# Stepwise replacements in a minibinder for CapF

The target is a bacterial protein, the capsular polysaccharide assembling protein CapF C-terminal domain-containing protein.

Target sequence: MIKHINSSQNWMTNPIVNLGDQFKDDRGSITSLISLMDPSIGSVVIIESKKGAVRANHYHKKDWHYCYVLSGKIDYYAREVNSNEEPIKTTVCSNQLFYTPSLLEHAMYFPEDCVFLTFGGGSRTQEDYESDLVRVKLI

Starting minibinder: NNNLSPSDQAELARKKAELRQLIRQAYSLQNQIVNYFMLAQQAQQEGDDEDARLYRSIIAILKAQLESVWDQIEEVEEEIEEIEN

Predicted structure:
């Protein structure tokens, strides 16, 4: 269950979602990641990235993503669209979930080998994906 | 565009500033929508039905405002294209 969030949360500076407490018993544990009704999840993807890789370097006009780090780390960079300022860096560790809204420039650097899941709205076609994406050189 | 008159260059700069402002508004509305959505989910889970309904009504208002801002973004983008072409 997503725990209480601040109604004024700024996803550029504070992208990590508070997951709350795990359920635990003798068999192990359960961590709730996402419970969405609107908007719905249209895709779930697992991504493996090698140390030193860079991903994203873009913003979406309308698409969004939640990302959950299974192993490794992500150096996540975010910046206001069309800004010339230095991006804000947040390091996301394993067992953390973060959110990237639409209309936010972002990029990911992988300081070590990393496996993560993405949960997004999805694009119906490659053309829809490309028309929604604006590439930037953030890092 | 280097071929634009000084008057057209000034108008282009004004339109690009307007576009940046509109994008900031859309971003702010999107963040508010997500935050209220999470509050509505928490309220529903806790059985606070009145709060959940309130948050969802706020979301509906914000979505209408966001749609209006997107319409303005599209209009300004067309105006910029006309000046540059």
């Amino acid at each position: 269950m997503i725990k209480h969030i601040n109604s004024s949360q700024n996803w550029m500076t504070n992208p990590i979602v508070n997951l709350g407490d795990q359920f635990k018993d003798d068999r192990g544990s359960i961590t709730s990641l996402i419970s969405l009704m609107d908007p719905s999840i249209g895709s779930v993807v697992i991504i493996e990235s090698k140390k030193g890789a860079v991903r994203a370097n873009h913003y979406h006009k309308k698409d969004w993503h939640y990302c959950y780090v299974l192993s490794g780390k992500i150096d996540y960079y975010a910046r206001e669209v069309n800004s010339n300022e230095e991006p804000i860096k947040t390091t996301v560790c394993s067992n953390q979930l973060f959110y990237t809204p639409s209309l936010l420039e972002h990029a990911m650097y992988f300081p070590e080998d990393c496996v993560f899941l993405t949960f997004g709205g999805g694009s119906r076609t490659q053309e829809d994906y490309e028309s929604d994406l604006v590439r930037v050189k953030l890092i | 565009n280097n071929n634009l008159s000084p008057s057209d260059q000034a108008e282009l700069a004004r339109k690009k500033a307007e576009l940046r402002q509109l994008i900031r508004q859309a971003y702010s509305l999107q963040n508010q929508i997500v935050n209220y959505f999470m509050l509505a989910q928490q309220a529903q889970q806790e059985g606070d039905d009145e709060d959940a309904r309130l948050y969802r009504s706020i979301i509906a208002i914000l979505k209408a405002q966001l749609e209006s801002v997107w319409d303005q973004i599209e209009e300004v983008e067309e105006e910029i294209e006309e000046i540059e072409n």

Every structure and binding effect described here was predicted by computation, not measured.

## Step 1: N31→F

For this binder, N31→F was predicted to hinder binding severely. N31, on the binder's first helix, had rested against target W11. Phenylalanine can pair well with tryptophan, but this variant had no reliable pose, so its contacts could not explain the loss. The starting design remained the incumbent.

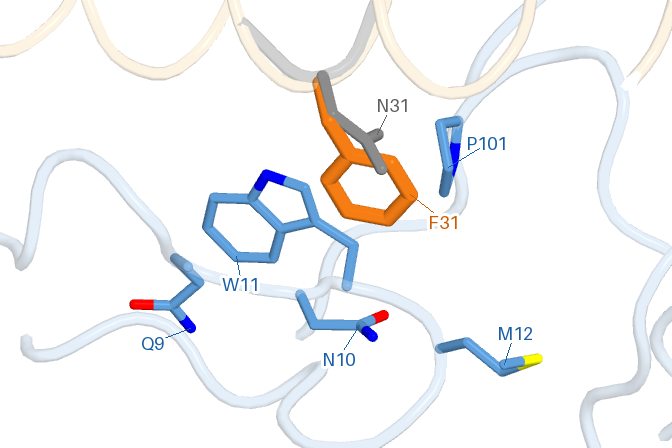
N31→F laid onto the earlier pose near target W11 and P101, with the old side chain gray, the new one orange and target residues blue. Here and below, any dashes link polar atoms that lie close in one sampled model; the text follows the consensus of the predictions, so the two can differ.

## Step 2: N35→Q

The outcome of N35→Q was no real change in predicted binding. Binder N35 had hydrogen-bonded to target W11 and the backbone of S7 and Q9. The longer glutamine gave up those bonds and lay against target I5 and Q9, while binder L39 and D51 reached target K3 and M1. These changes may have offset one another. The replacement was not kept.

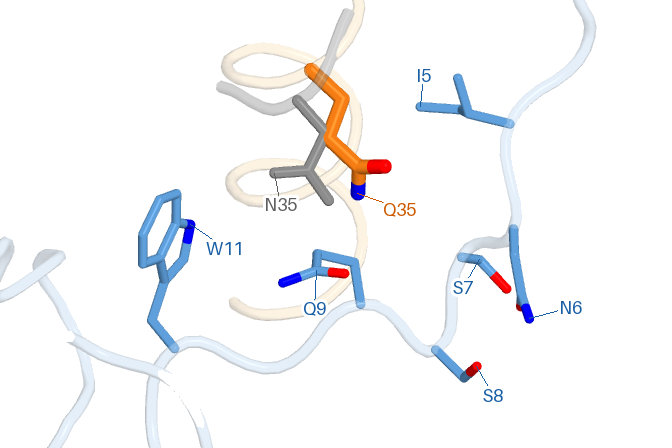
N35→Q beside target I5, S7, Q9 and W11.

## Step 3: A26→H and M38→F

The variant carrying A26→H and M38→F gained predicted affinity. On the first helix, A26 had only grazed target L103, whereas histidine packed against it. Phenylalanine kept the methionine's contacts with target W11 and Y66 and added I5 and V17, plausibly filling this hydrophobic patch better. Binder Y27 left target L103 but bonded to N10, and binder N31 bonded to the target's W11 backbone. Neither replacement could be credited separately, and both entered the new incumbent.

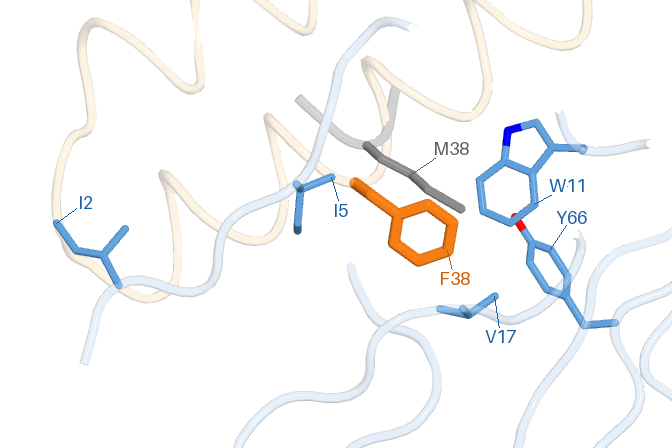
M38→F among target I2, I5, W11, V17 and Y66.

## Step 4: A40→L

Checked in silico, A40→L looked like a wash. Neither side chain at this first-helix position made steady contact with the target, so the added hydrophobic bulk apparently had nothing to bury against. A40 stayed.

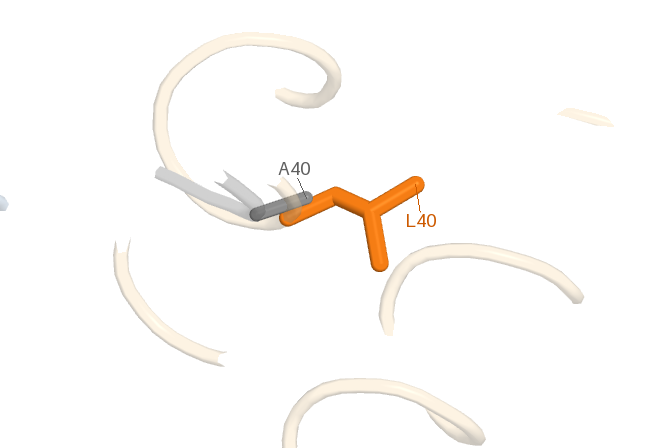
A40→L, with no target residue near enough to draw.

## Step 5: Y27→R

With Y27→R, predicted binding weakened sharply. Binder Y27 had packed against target M12, P101 and L104 while hydrogen-bonding to N10 and the M12 backbone. No dependable pose emerged for the variant. A flexible, charged arginine was probably a poor substitute for a flat ring among these nonpolar neighbours, and Y27 was retained.

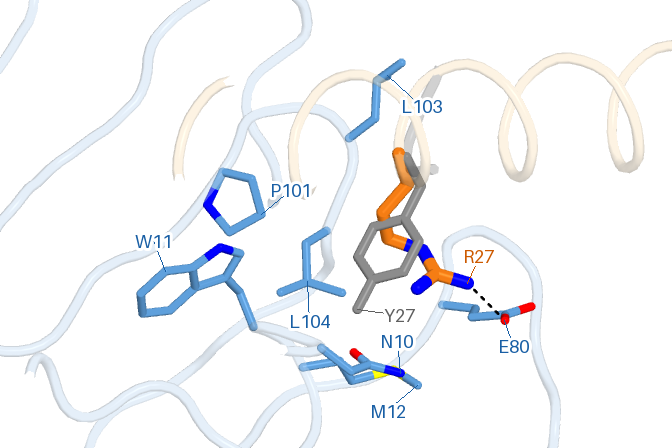
Y27→R near target N10, M12, P101 and L104.

## Step 6: Q30→V

The computed verdict on Q30→V was strongly detrimental. Binder Q30 had lain against target P101 and hydrogen-bonded to S102. Valine is shorter, cannot form that bond and is less comfortable in a helix. Any of these might have mattered, but the variant could not be placed with confidence. The incumbent stood.

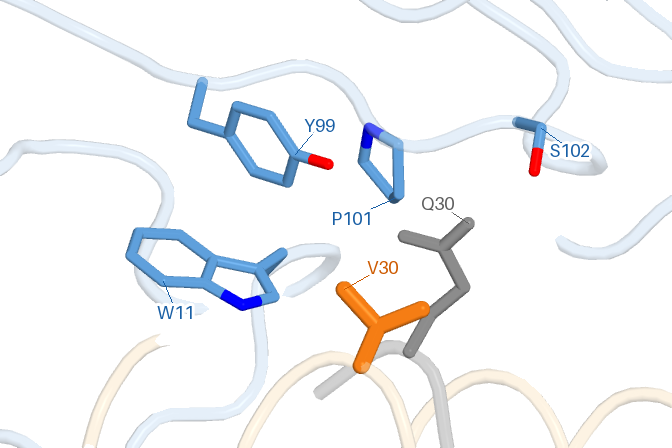
Q30→V near target Y99, P101 and S102.

## Step 7: R56→S

For this binder, R56→S was predicted to be binding-neutral. Position 56, on the second helix, had no lasting target contact as either residue, suggesting that its charge contributed little. Binder W70 lost its contact with target L103 at no evident cost. The serine was not carried forward.

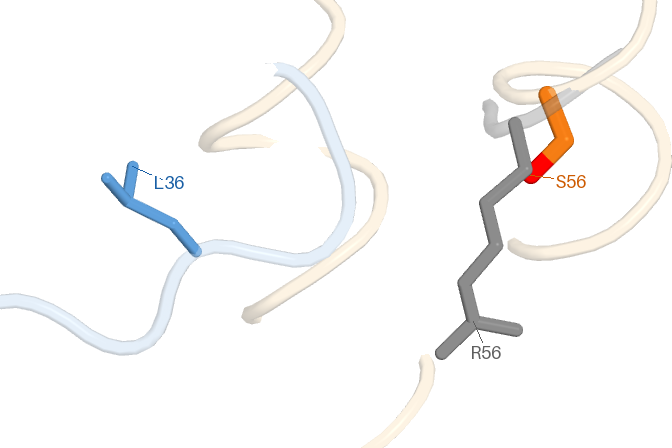
R56→S with target L36 nearby.

## Step 8: A40→S

A40→S produced no real change in modelled binding. The binder's serine just brushed target M37, where alanine had made no steady contact. With both leucine and serine tolerated, position 40 appeared to lie outside the working interface. The incumbent was unchanged.

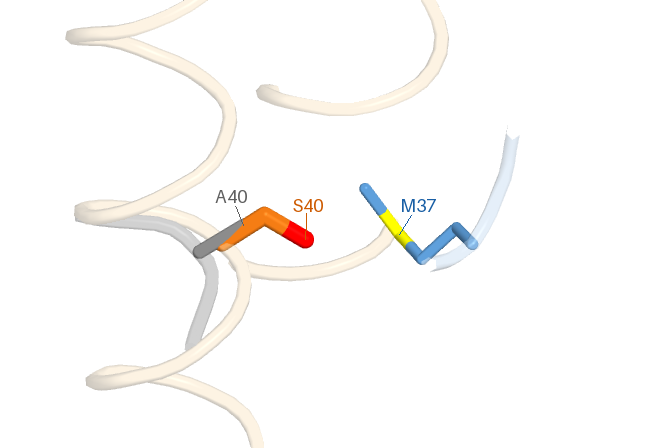
A40→S near target M37.

## Step 9: L39→F and Q45→L

The variant with L39→F and Q45→L lost predicted affinity. Phenylalanine kept the leucine's contact with target I5 and added K3, while position 45, farther along the first helix, held no steady contact before or after. Binder N35 and Y36 gained packing on target I5, but N35 lost its bonds to the target backbone at S7 and Q9. That may have been a poor trade, though neither replacement could be singled out. Both were dropped.

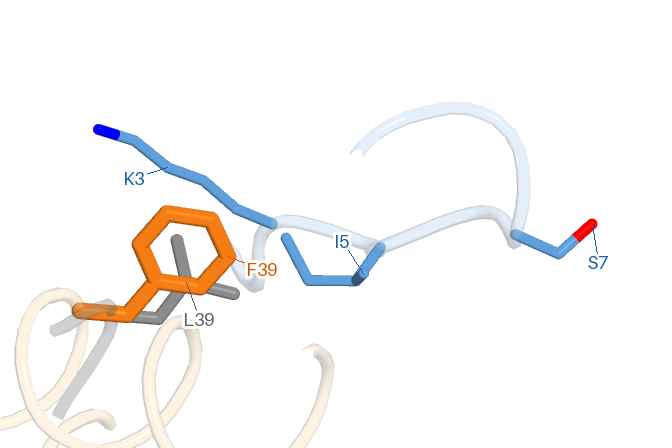
L39→F beside target K3, I5 and S7.

## Step 10: Q30→R

In silico, Q30→R looked like a downgrade. The binder shifted, and arginine only skimmed target I5 and Y99 in place of the glutamine's contacts with P101 and S102. Binder K16 and R20 reached target N82, and Y27 found the S102 backbone, but Y27 and N31 lost their bonds to target N10, W11 and M12. Taken with the valine result, this suggested that glutamine's length and neutral amide both suited the site. Q30 stayed.

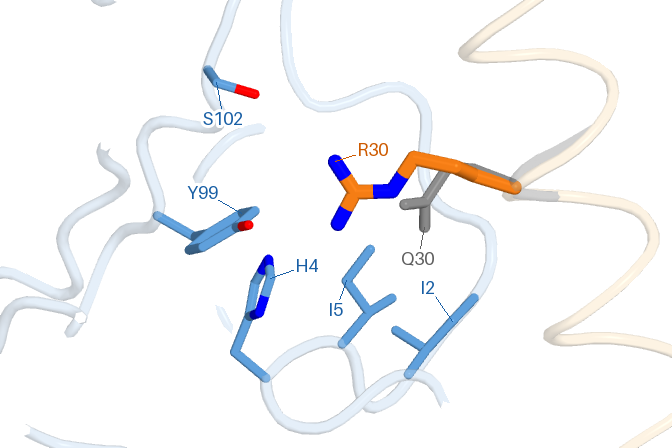
Q30→R near target I5, Y99 and S102, with the old binder laid onto the new pose.

## Step 11: K63→R

With K63→R, modelled binding weakened. Both side chains formed a salt bridge from the binder's second helix to target D38, and the only contact lost was between binder N35 and target Q9. The contacts offered no clear explanation. Lysine was retained.

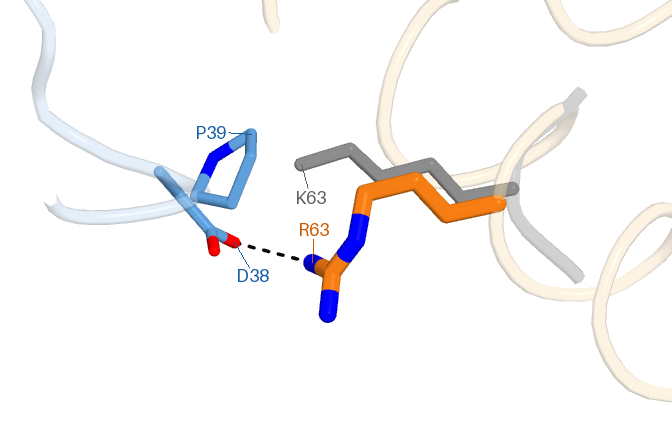
K63→R beside target D38 and P39.

## Step 12: F37→V

The computed verdict on F37→V was detrimental. From the first helix, F37 had packed along the target loop at I34, S35 and L36, whereas valine made only glancing contact with D38. The short, branched side chain probably lacked the reach to engage this loop. It was not kept.

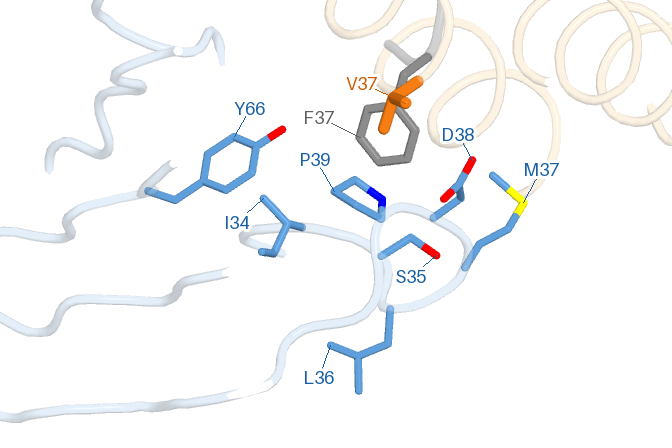
F37→V beside target I34, S35, L36 and D38.

## Step 13: N31→T and E46→T

Together, N31→T and E46→T were predicted to hinder binding severely. Threonine 31 packed on target Q9 and W11 but lacked the asparagine's bond to the W11 backbone. Position 46 lost a faint contact with target K3. Binder Y36 gained packing on target I5, while N35 again lost its bonds to the S7 and Q9 backbone. A looser hold on this stretch of the target was a plausible cause, though the replacements could not be separated. Both were discarded.

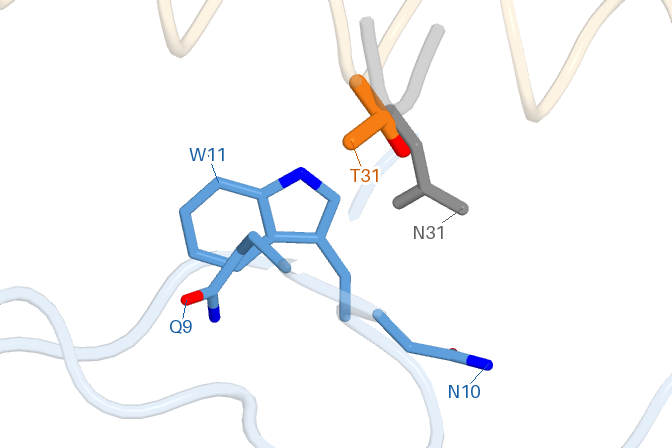
N31→T beside target Q9, N10 and W11.

## Step 14: N31→F

The outcome of N31→F on this incumbent was a gain in predicted binding. The ring gave up the bond to the target's W11 backbone but packed against N10, W11, M12 and P101. Binder Y27 rearranged, exchanging its bonds to target N10 and M12 for bonds to the V81 and L103 backbone, and its packing on P101 for E80.

The same replacement had fared very badly in step 1, before H26 and F38 were present. One or both may have settled the helix so that the ring could fit. F31 joined the incumbent.

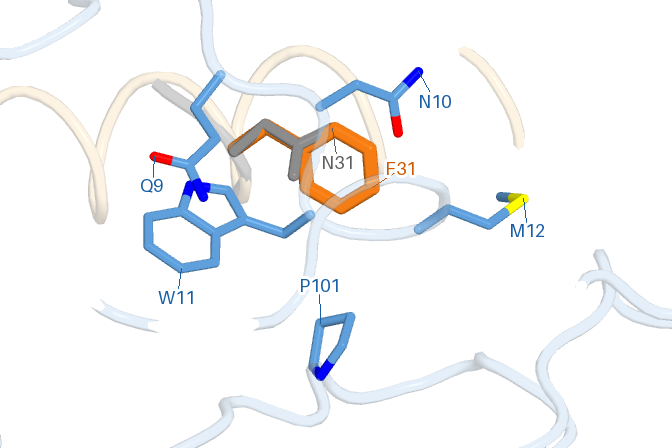
N31→F among target N10, W11, M12 and P101.

## Step 15: F31→Q and R56→Q

The variant with F31→Q and R56→Q suffered a large loss of predicted affinity. Glutamine 31 bonded to the target's Q9 backbone and still touched W11, but lost the ring's packing on N10, M12 and P101. Binder Y27 returned to its earlier bonds. Position 56 only grazed target M37 either way and had tolerated serine, so losing the ring was the likelier cause, although it was not isolated. The incumbent stood.

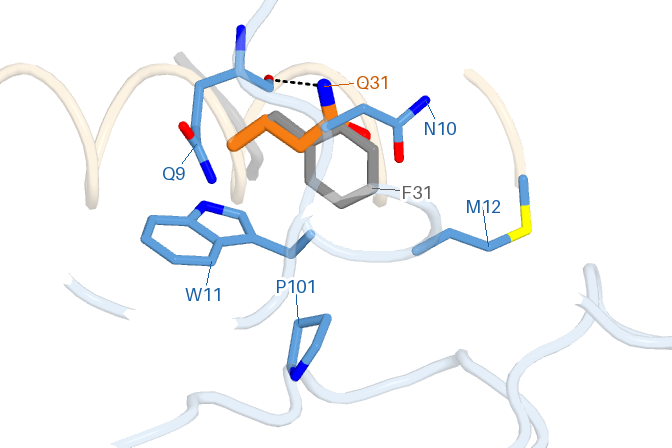
F31→Q near target Q9, W11, M12 and P101.

## Step 16: F37→Q

Checked in silico, F37→Q looked like an upgrade. In this incumbent, binder F37 made only light contact with target I34, S35, M37 and Y66. Glutamine packed against target L36 and hydrogen-bonded to the D38 backbone. A loop with an available backbone group plausibly suited a long polar side chain, which offered a bond that neither phenylalanine nor valine could. Q37 was kept.

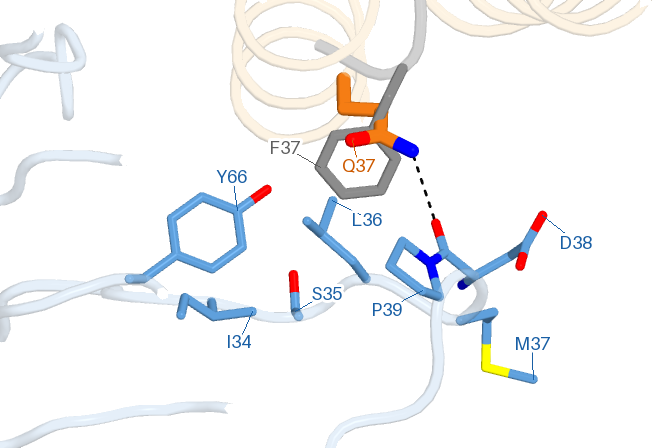
F37→Q beside target L36, M37 and D38.

## The resulting design

The best design combined A26→H, N31→F, F37→Q and M38→F. It was predicted to bind far better than the starting minibinder, with a confidently modelled interface.

Final sequence: NNNLSPSDQAELARKKAELRQLIRQHYSLQFQIVNYQFLAQQAQQEGDDEDARLYRSIIAILKAQLESVWDQIEEVEEEIEEIEN

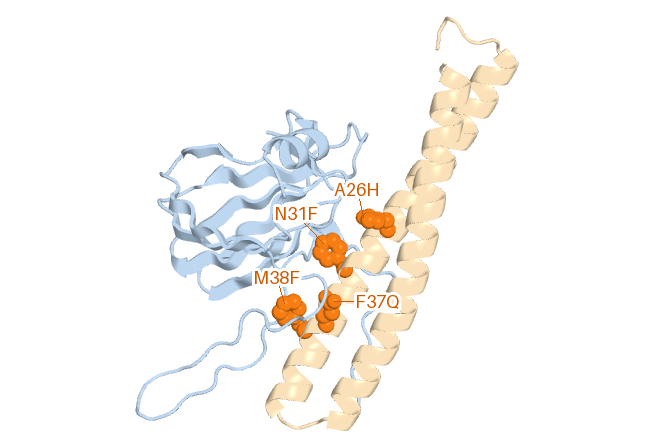
The final complex, with the target pale blue, the binder pale orange and side chains that differ from the start as orange spheres.

## What this target wants

The predictions favored aromatic side chains along the binder's first helix. In the final model, Y27 lay against target W11, E80, L103 and L104, and F31 covered target W11, Y99 and P101. F38 sat among target V17, L19, I34, L36, Y66 and L97. The ring at 31 paid off only with H26 and F38 present, a pair that was never tested apart.

Beside these rings, the predictions favored neutral polar side chains able to both pack and hydrogen-bond. Binder Q30 bonded to target Y99 and packed on P101, Q37 engaged target L36 and the D38 backbone, and H26 bonded to target S102 while resting on L103. Salt bridges joined binder R24, K63 and E74 to target E80, D38 and K62, respectively, with lysine preferred to arginine at 63.

The predictions disfavored arginine at binder positions 27 and 30, valine at 30 and 37, and, in paired replacements, threonine or glutamine at 31 and phenylalanine at 39. Changes at 40 and 56 alone made little difference, as did glutamine at 35. A replacement's predicted value could depend on the rest of the binder, so one rejected early may deserve another test once the interface has changed.